Redesigning a minibinder against a polymerase beta nucleotidyltransferase domain

The target is a polymerase beta nucleotidyltransferase domain-containing protein from Ignavibacteria.

Target sequence: MLSKELKSEIKKRLLAKFDLEKIILFGSQARGTANWKSDVDLLLIGDVKYDRFRMMTDALRSLGRMKYAFDVIILTSDEFEEDKYIPGTIARYAFKEGKVIYEK

Starting binder, the first baseline: QKLTKKELKKLVKKAIKEAEKAPLSPNAKKMLKEMKSYFKKISKDEDEEIVMQSYETLYRILIKMLRRNQ

The two are predicted to dock like this:
Amino acid sequence: MLSKELKSEIKKRLLAKFDLEKIILFGSQARGTANWKSDVDLLLIGDVKYDRFRMMTDALRSLGRMKYAFDVIILTSDEFEEDKYIPGTIARYAFKEGKVIYEK
Amino acid sequence: QKLTKKELKKLVKKAIKEAEKAPLSPNAKKMLKEMKSYFKKISKDEDEEIVMQSYETLYRILIKMLRRNQ
């Protein structure tokens, strides 16, 4: 279960570094709420201003020292919208079971 | 149990090869091409912590791409 404090800290750190349209939490619920070591899966939706994978690595670094294992994926809004109905895509997985924790 | 840089790089290489064989959406194929380019570039970076985090990032994405809705 994702606490209000954790959601607030995630938003604070990521929005300080990135101009995002949406942050979607997914996957963490399925791994069990009693386990603080479960991955916290985050889909970040926004513009890709430089190398996407460097942005993901930078996002992970901004979330450091939070006693959680984070997994960050960045998609553009177009990529998310195009893929959210396609079986097997990350966008659909996040769309079906994700919780929006931030929306511009 | 933590993996060495060499072990993690090997896992990323293997996952890329598996992803190339998978039936991917057009956006997923584009992302795979970007991931391969990034993998080659980051493998030359001198900052070991950045390299390790980049390999972990790539590996996690590749595994999610390979997990189908089966």

All structures and binding effects here are computed rather than measured.

1. The edits are K to E at position 30 and M to E at position 31. This variant is predicted to bind far less strongly than the baseline. In the binder's second helix, K30 forms a salt bridge with target E79, and M31 rests against target R52 and F53. The variant has no reliable pose, but E30 plausibly repels E79 while E31 puts charge on a packing surface.

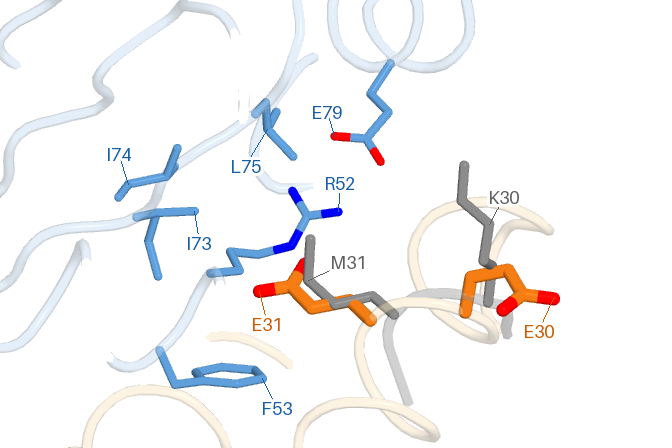
K30E and M31E near target R52, F53 and E79, with old side chains gray, new ones orange and target residues blue. Dashes in these pictures mark polar contacts in a single prediction; the text counts only contacts that most of the models share.

2. Changing E to L at position 34 and I to D at position 42 sharply lowers predicted affinity. Binder E34 pairs with target R52 and touches F53, while binder I42, in a loop, only grazes target R54. The new contacts are uncertain, though leucine cannot keep the salt bridge.

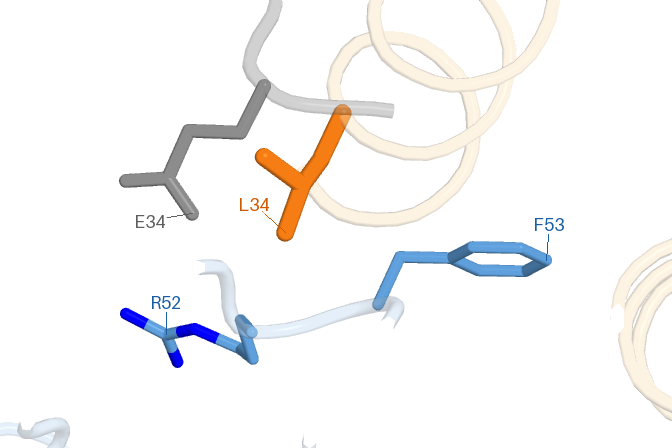
E34L beside target R52 and F53.

3. Grafting A to D at position 28 and Y to A at position 38 onto the baseline improves its predicted grip. Binder Y38 lies across target D51, F53 and R54, whereas A38 touches only F53. Removing the ring may let the helices settle differently, since binder S54 now meets target F53 and binder M35 reaches target M56, although some other packing is lost. Binder D28 sits near the like charge of target D83, offering no obvious benefit. Neither edit is tested alone, and both enter the baseline.

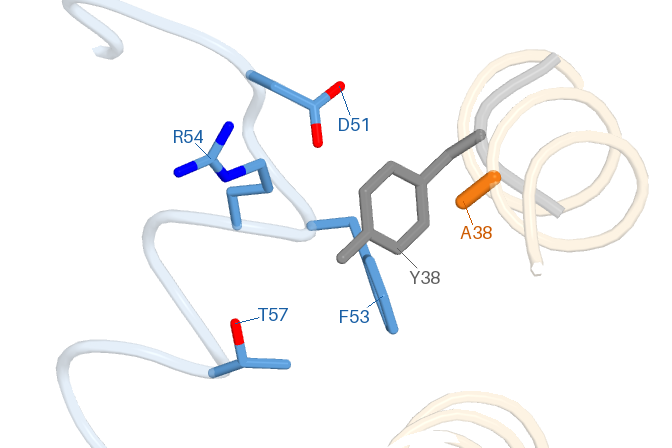
Y38A beside target D51, F53 and R54.

4. With T to L at position 57 and I to K at position 61, we expect much weaker binding than the baseline's. In the third helix, binder T57 meets target F53, T57 and L60, and binder I61 meets target M56 and I73. No dependable pose emerges. Burying a lysine against those nonpolar residues is a likely cost.

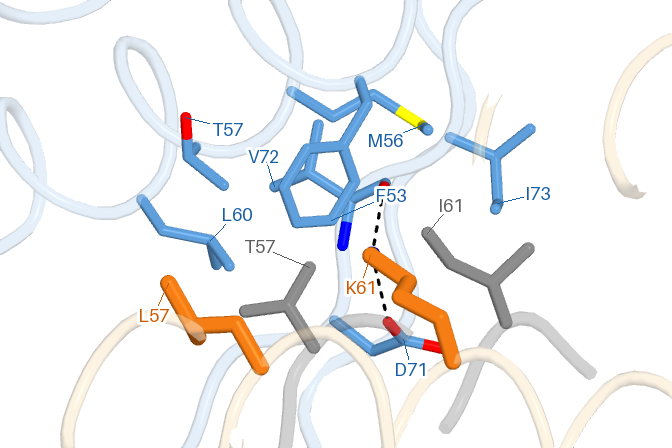
T57L and I61K near target F53, M56, L60 and I73.

5. Predicted binding strength with D to K at position 28 and S to F at position 54 is far below the baseline's. Lysine might seem a better neighbor for target D83, but binder S54 already touches target F53, and a ring may not fit there. The variant cannot be placed reliably, so crowding remains an inference.

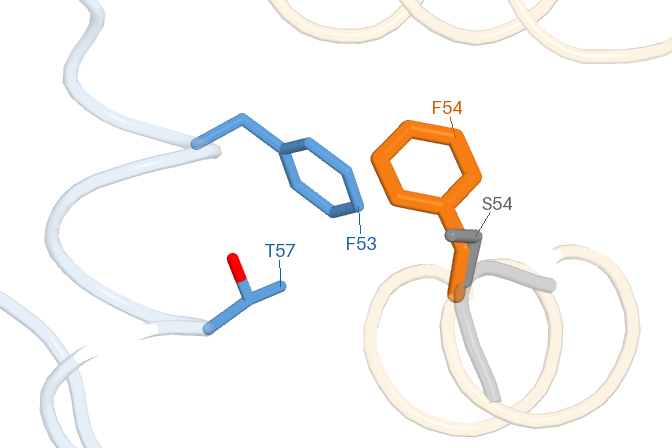
S54F, overlaid on the baseline pose, beside target F53 and T57.

6. The variant with D to E at position 28 and E to M at position 34 is modelled to bind less strongly than the baseline. Binder E28 reaches target T89 and the I90 backbone but remains near D83. Binder M34 lies against target R52 and F53 without the former salt bridge to R52, and binder M35 loses its packing. These losses may outweigh the gains.

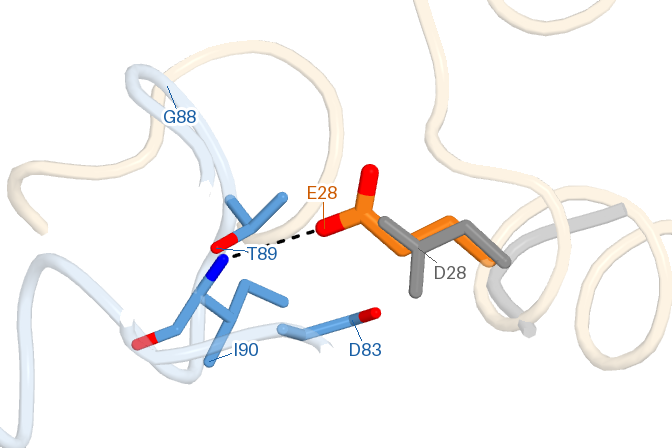
D28E beside target D83, T89 and I90.

7. Changing L to F at position 3 and N to Q at position 69 keeps predicted affinity about the same. Binder position 3 has no lasting contact in either form. Binder Q69 hydrogen bonds to the backbone of target G88, which N69 only brushes, but this brings no evident advantage. Neither edit is kept.

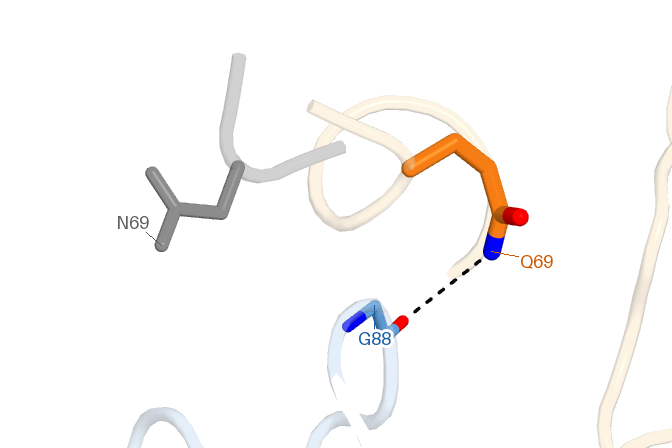
N69Q beside target G88, with the old binder overlaid on the new pose.

8. Introducing L to Y at position 58 and I to R at position 61 loosens the binder's predicted grip. Binder Y58 retains contact with target F53. Binder R61 gains a salt bridge to target D71 but leaves M56, and binder S25 loses its hydrogen bond to target D83. A new charge pair apparently need not repay lost nonpolar packing.

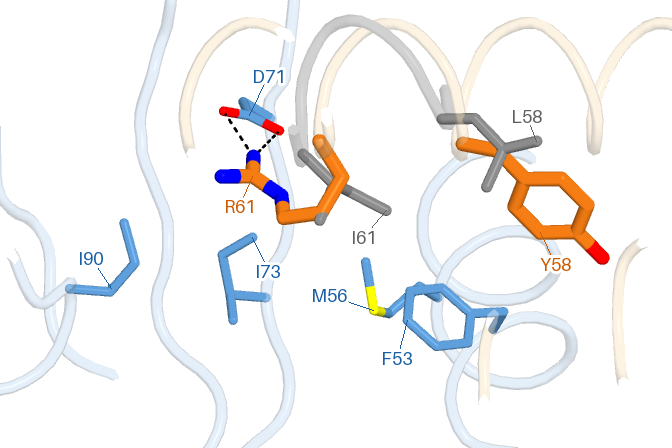
L58Y and I61R near target F53, M56, D71 and I73.

9. For S to T at position 25 and R to L at position 60, we expect weaker binding than the baseline's. Binder T25 keeps the loop's hydrogen bond to target D83 and adds packing against D83 and I86. Binder L60 still touches target D71 but cannot pair with its charge. Leucine may give up that attraction without covering enough new surface, though T25 could also contribute.

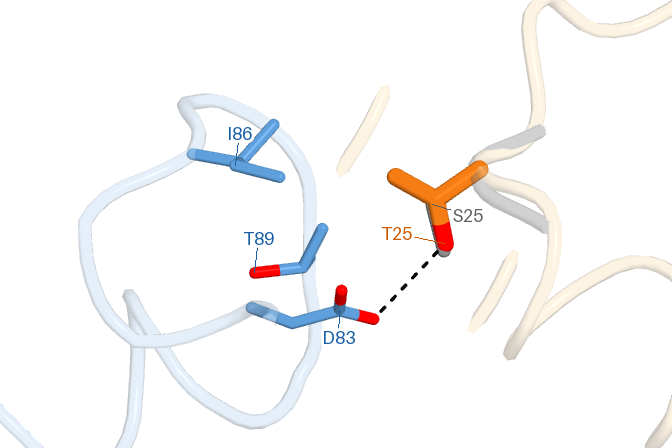
S25T beside target D83, I86 and T89.

10. Computed binding strength with K to N at position 2 and E to K at position 56 is roughly level with the baseline's. Neither binder position engages the target steadily before or after, which probably explains why even a charge reversal is tolerated. The baseline stays.

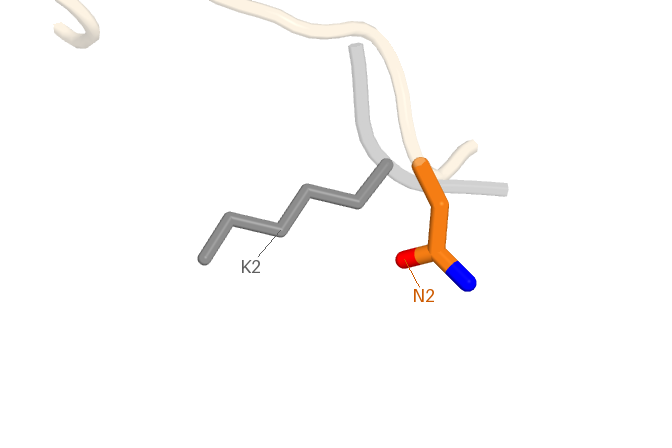
K2N, with no target residue close enough to draw.

11. The variant with L to F at position 58 and R to E at position 67 is predicted to bind less strongly than the baseline. Binder F58 still meets target F53, but the surrounding packing shifts: binder M31 and E34 gain contact with that ring and S54 loses it. Binder E67 gives up a marginal contact with target G88. As with tyrosine, an aromatic at position 58 may disturb a fit that suits leucine.

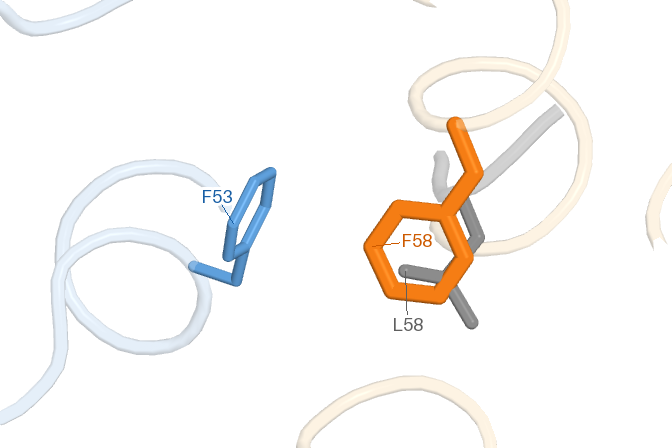
L58F beside target F53.

12. Changing M to F at position 35 and M to W at position 65 leaves predicted affinity essentially unchanged. Binder F35 keeps target M56 but loses F53, while binder W65 makes fuller contact with target I90. The effects may cancel or both be small, and neither edit is kept.

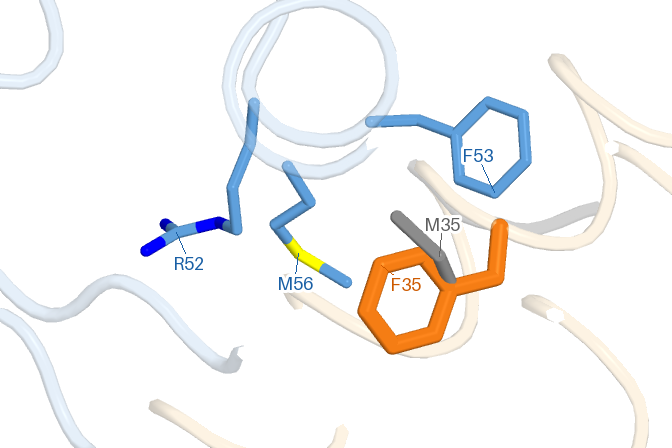
M35F beside target R52, F53 and M56.

13. Grafting R to F at position 60 and R to L at position 68 onto the baseline improves its predicted grip. Binder F60 trades the salt bridge with target D71 for packing across F26, D41, D71 and I73. Binder L68 settles against target G88, I90 and Y93, where arginine only skims G88. Despite its aspartates, this surface appears to reward nonpolar coverage. Both edits enter the baseline.

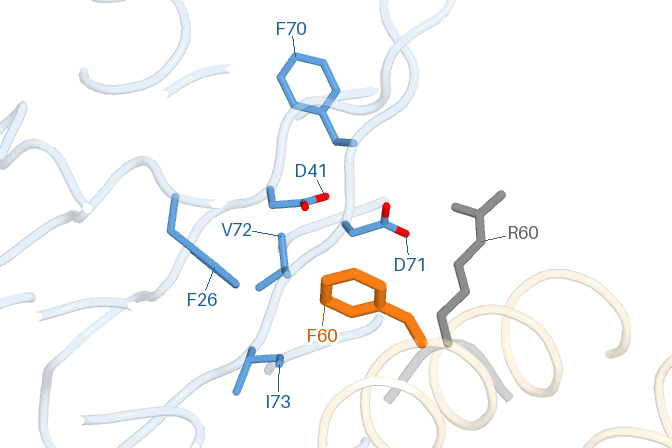
R60F beside target F26, D41, D71 and I73.

14. With F to Y at position 60 and K to E at position 64, we expect binding on par with the baseline's. Binder Y60 hydrogen bonds to target D41 but leaves F26. Binder E64 loses lysine's salt bridge to target D41 and its contact with I90. Either that bridge matters little or the new contacts compensate. The baseline stays.

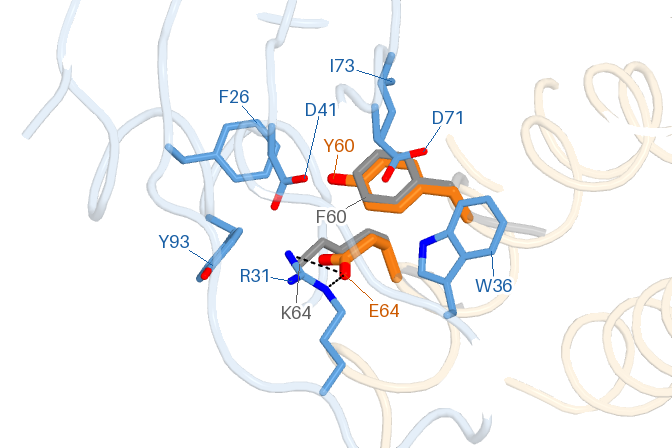
F60Y and K64E near target F26, D41, D71 and Y93.

15. The edits are N to H at position 27, M to Q at position 31 and A to L at position 38. Predicted binding strength is far below the baseline's. Binder N27 hydrogen bonds to target E82 and D83, binder M31 lies against target R52 and L75, and binder A38 abuts target F53. With no trustworthy pose, disrupted hydrogen bonds, added polarity and crowding are all possible causes.

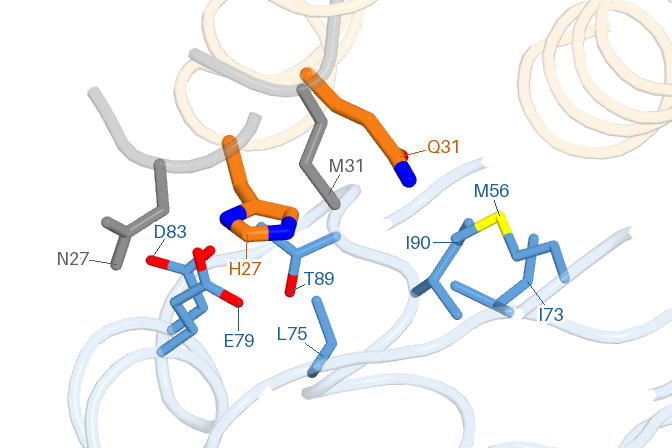
N27H and M31Q near target L75, E79 and D83.

16. The variant with N to Y at position 27 and L to V at position 68 is modelled to bind far less strongly than the baseline. Its placement is uncertain. Tyrosine is probably too large to reproduce binder N27's hydrogen bonds to target E82 and D83, and valine may fall short of target I90 and Y93.

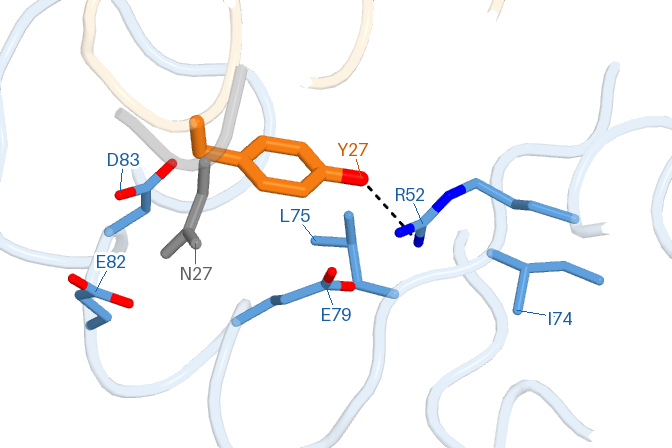
N27Y beside target E79, E82 and D83.

17. Changing M to L at position 31, K to L at position 64 and M to I at position 65 raises predicted affinity. Binder L64 gives up the salt bridge to target D41, keeps I90 and adds F26 and Y93. Binder L31 retains target R52 but loses L75, and binder I65, like methionine, only grazes target I90. Binder D28 also gains packing on target T89 and I90 and a hydrogen bond to the I90 backbone. Wider nonpolar coverage is a plausible explanation, though no edit is isolated. All three enter the baseline.

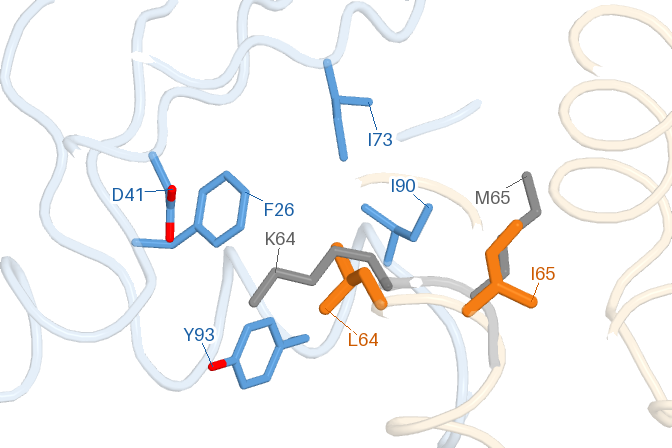
K64L and M65I near target F26, D41, I90 and Y93.

18. Introducing I to F at position 61 and L to Y at position 68 greatly loosens the predicted grip. Binder F61 keeps target I73 but exchanges M56 for I90. Binder Y68 hydrogen bonds to target Y93 while losing G88 and I90. The rings may be too bulky for sites that suit branched aliphatic side chains.

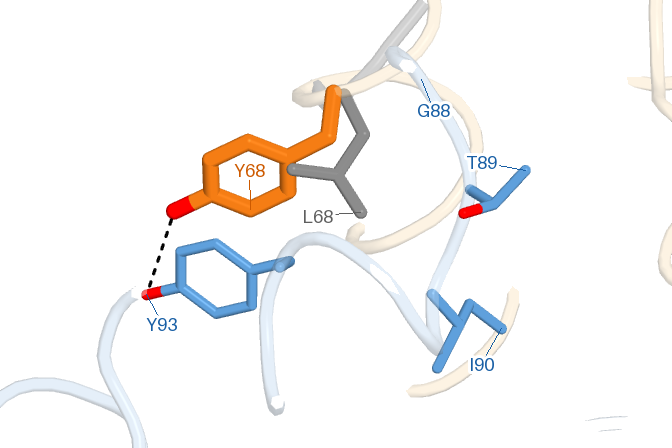
L68Y beside target G88, I90 and Y93.

19. For D to E at position 45 and T to N at position 57, we expect binding similar to the baseline's. Binder position 45 has no stable contact in either form. Binder N57 keeps target L60 and trades F53 for a hydrogen bond to the V72 backbone, apparently an even exchange. Neither edit is kept.

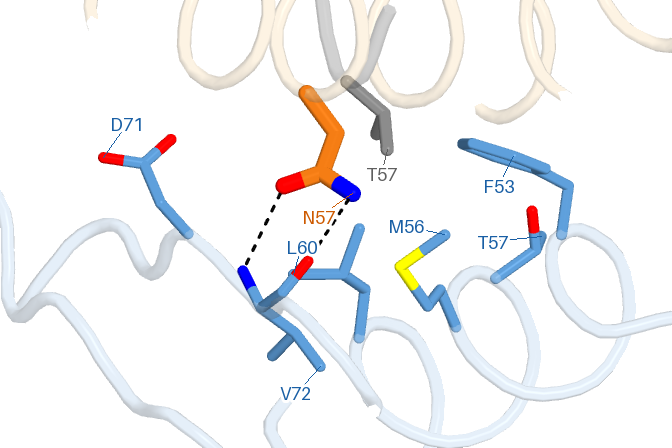
T57N beside target F53, L60 and V72.

The best design is variant 17, which is predicted to bind far more strongly than the starting binder. It combines D28 and A38 from variant 3 and F60 and L68 from variant 13 with its own L31, L64 and I65.

Final sequence: QKLTKKELKKLVKKAIKEAEKAPLSPNDKKLLKEMKSAFKKISKDEDEEIVMQSYETLYFILILILRLNQ

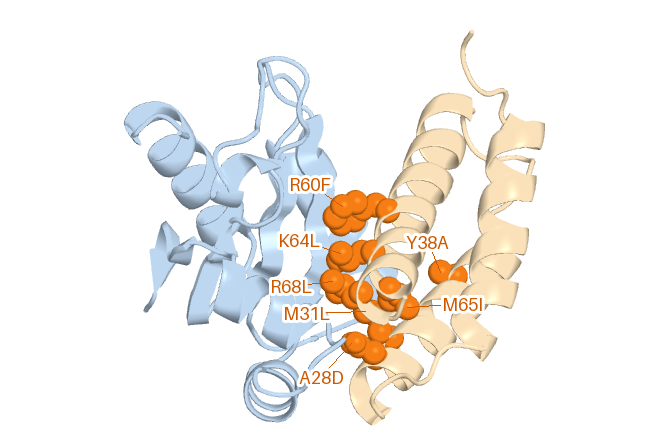
The final complex, with the target pale blue, the binder pale orange and side chains that differ from the start as orange spheres.

The predictions favor a nonpolar face on the binder's third helix. Aromatic F60 and aliphatic L64 and L68 together cover target F26, I73, I90 and Y93, while binder I61 fits against target M56 and I73. Around target F53, the favored binder residues are modest in size: A38, S54 and L58. Polar contacts come mainly from the second helix and the loop before it. Binder S25 and N27 hydrogen bond to the target's acidic E82 and D83 patch, binder K30 pairs with target E79, and binder E34 pairs with target R52, which also supports the binder's nonpolar L31.

The predictions disfavor replacing binder N27 or E34, making position 31 polar, placing a charge at 61, or putting rings at 54, 58, 61 or 68. Each of these cautions rests on variants with more than one edit. Overall, the modelled target rewards closely fitted nonpolar packing, and an added salt bridge or hydrogen bond does not reliably make up for disturbing it.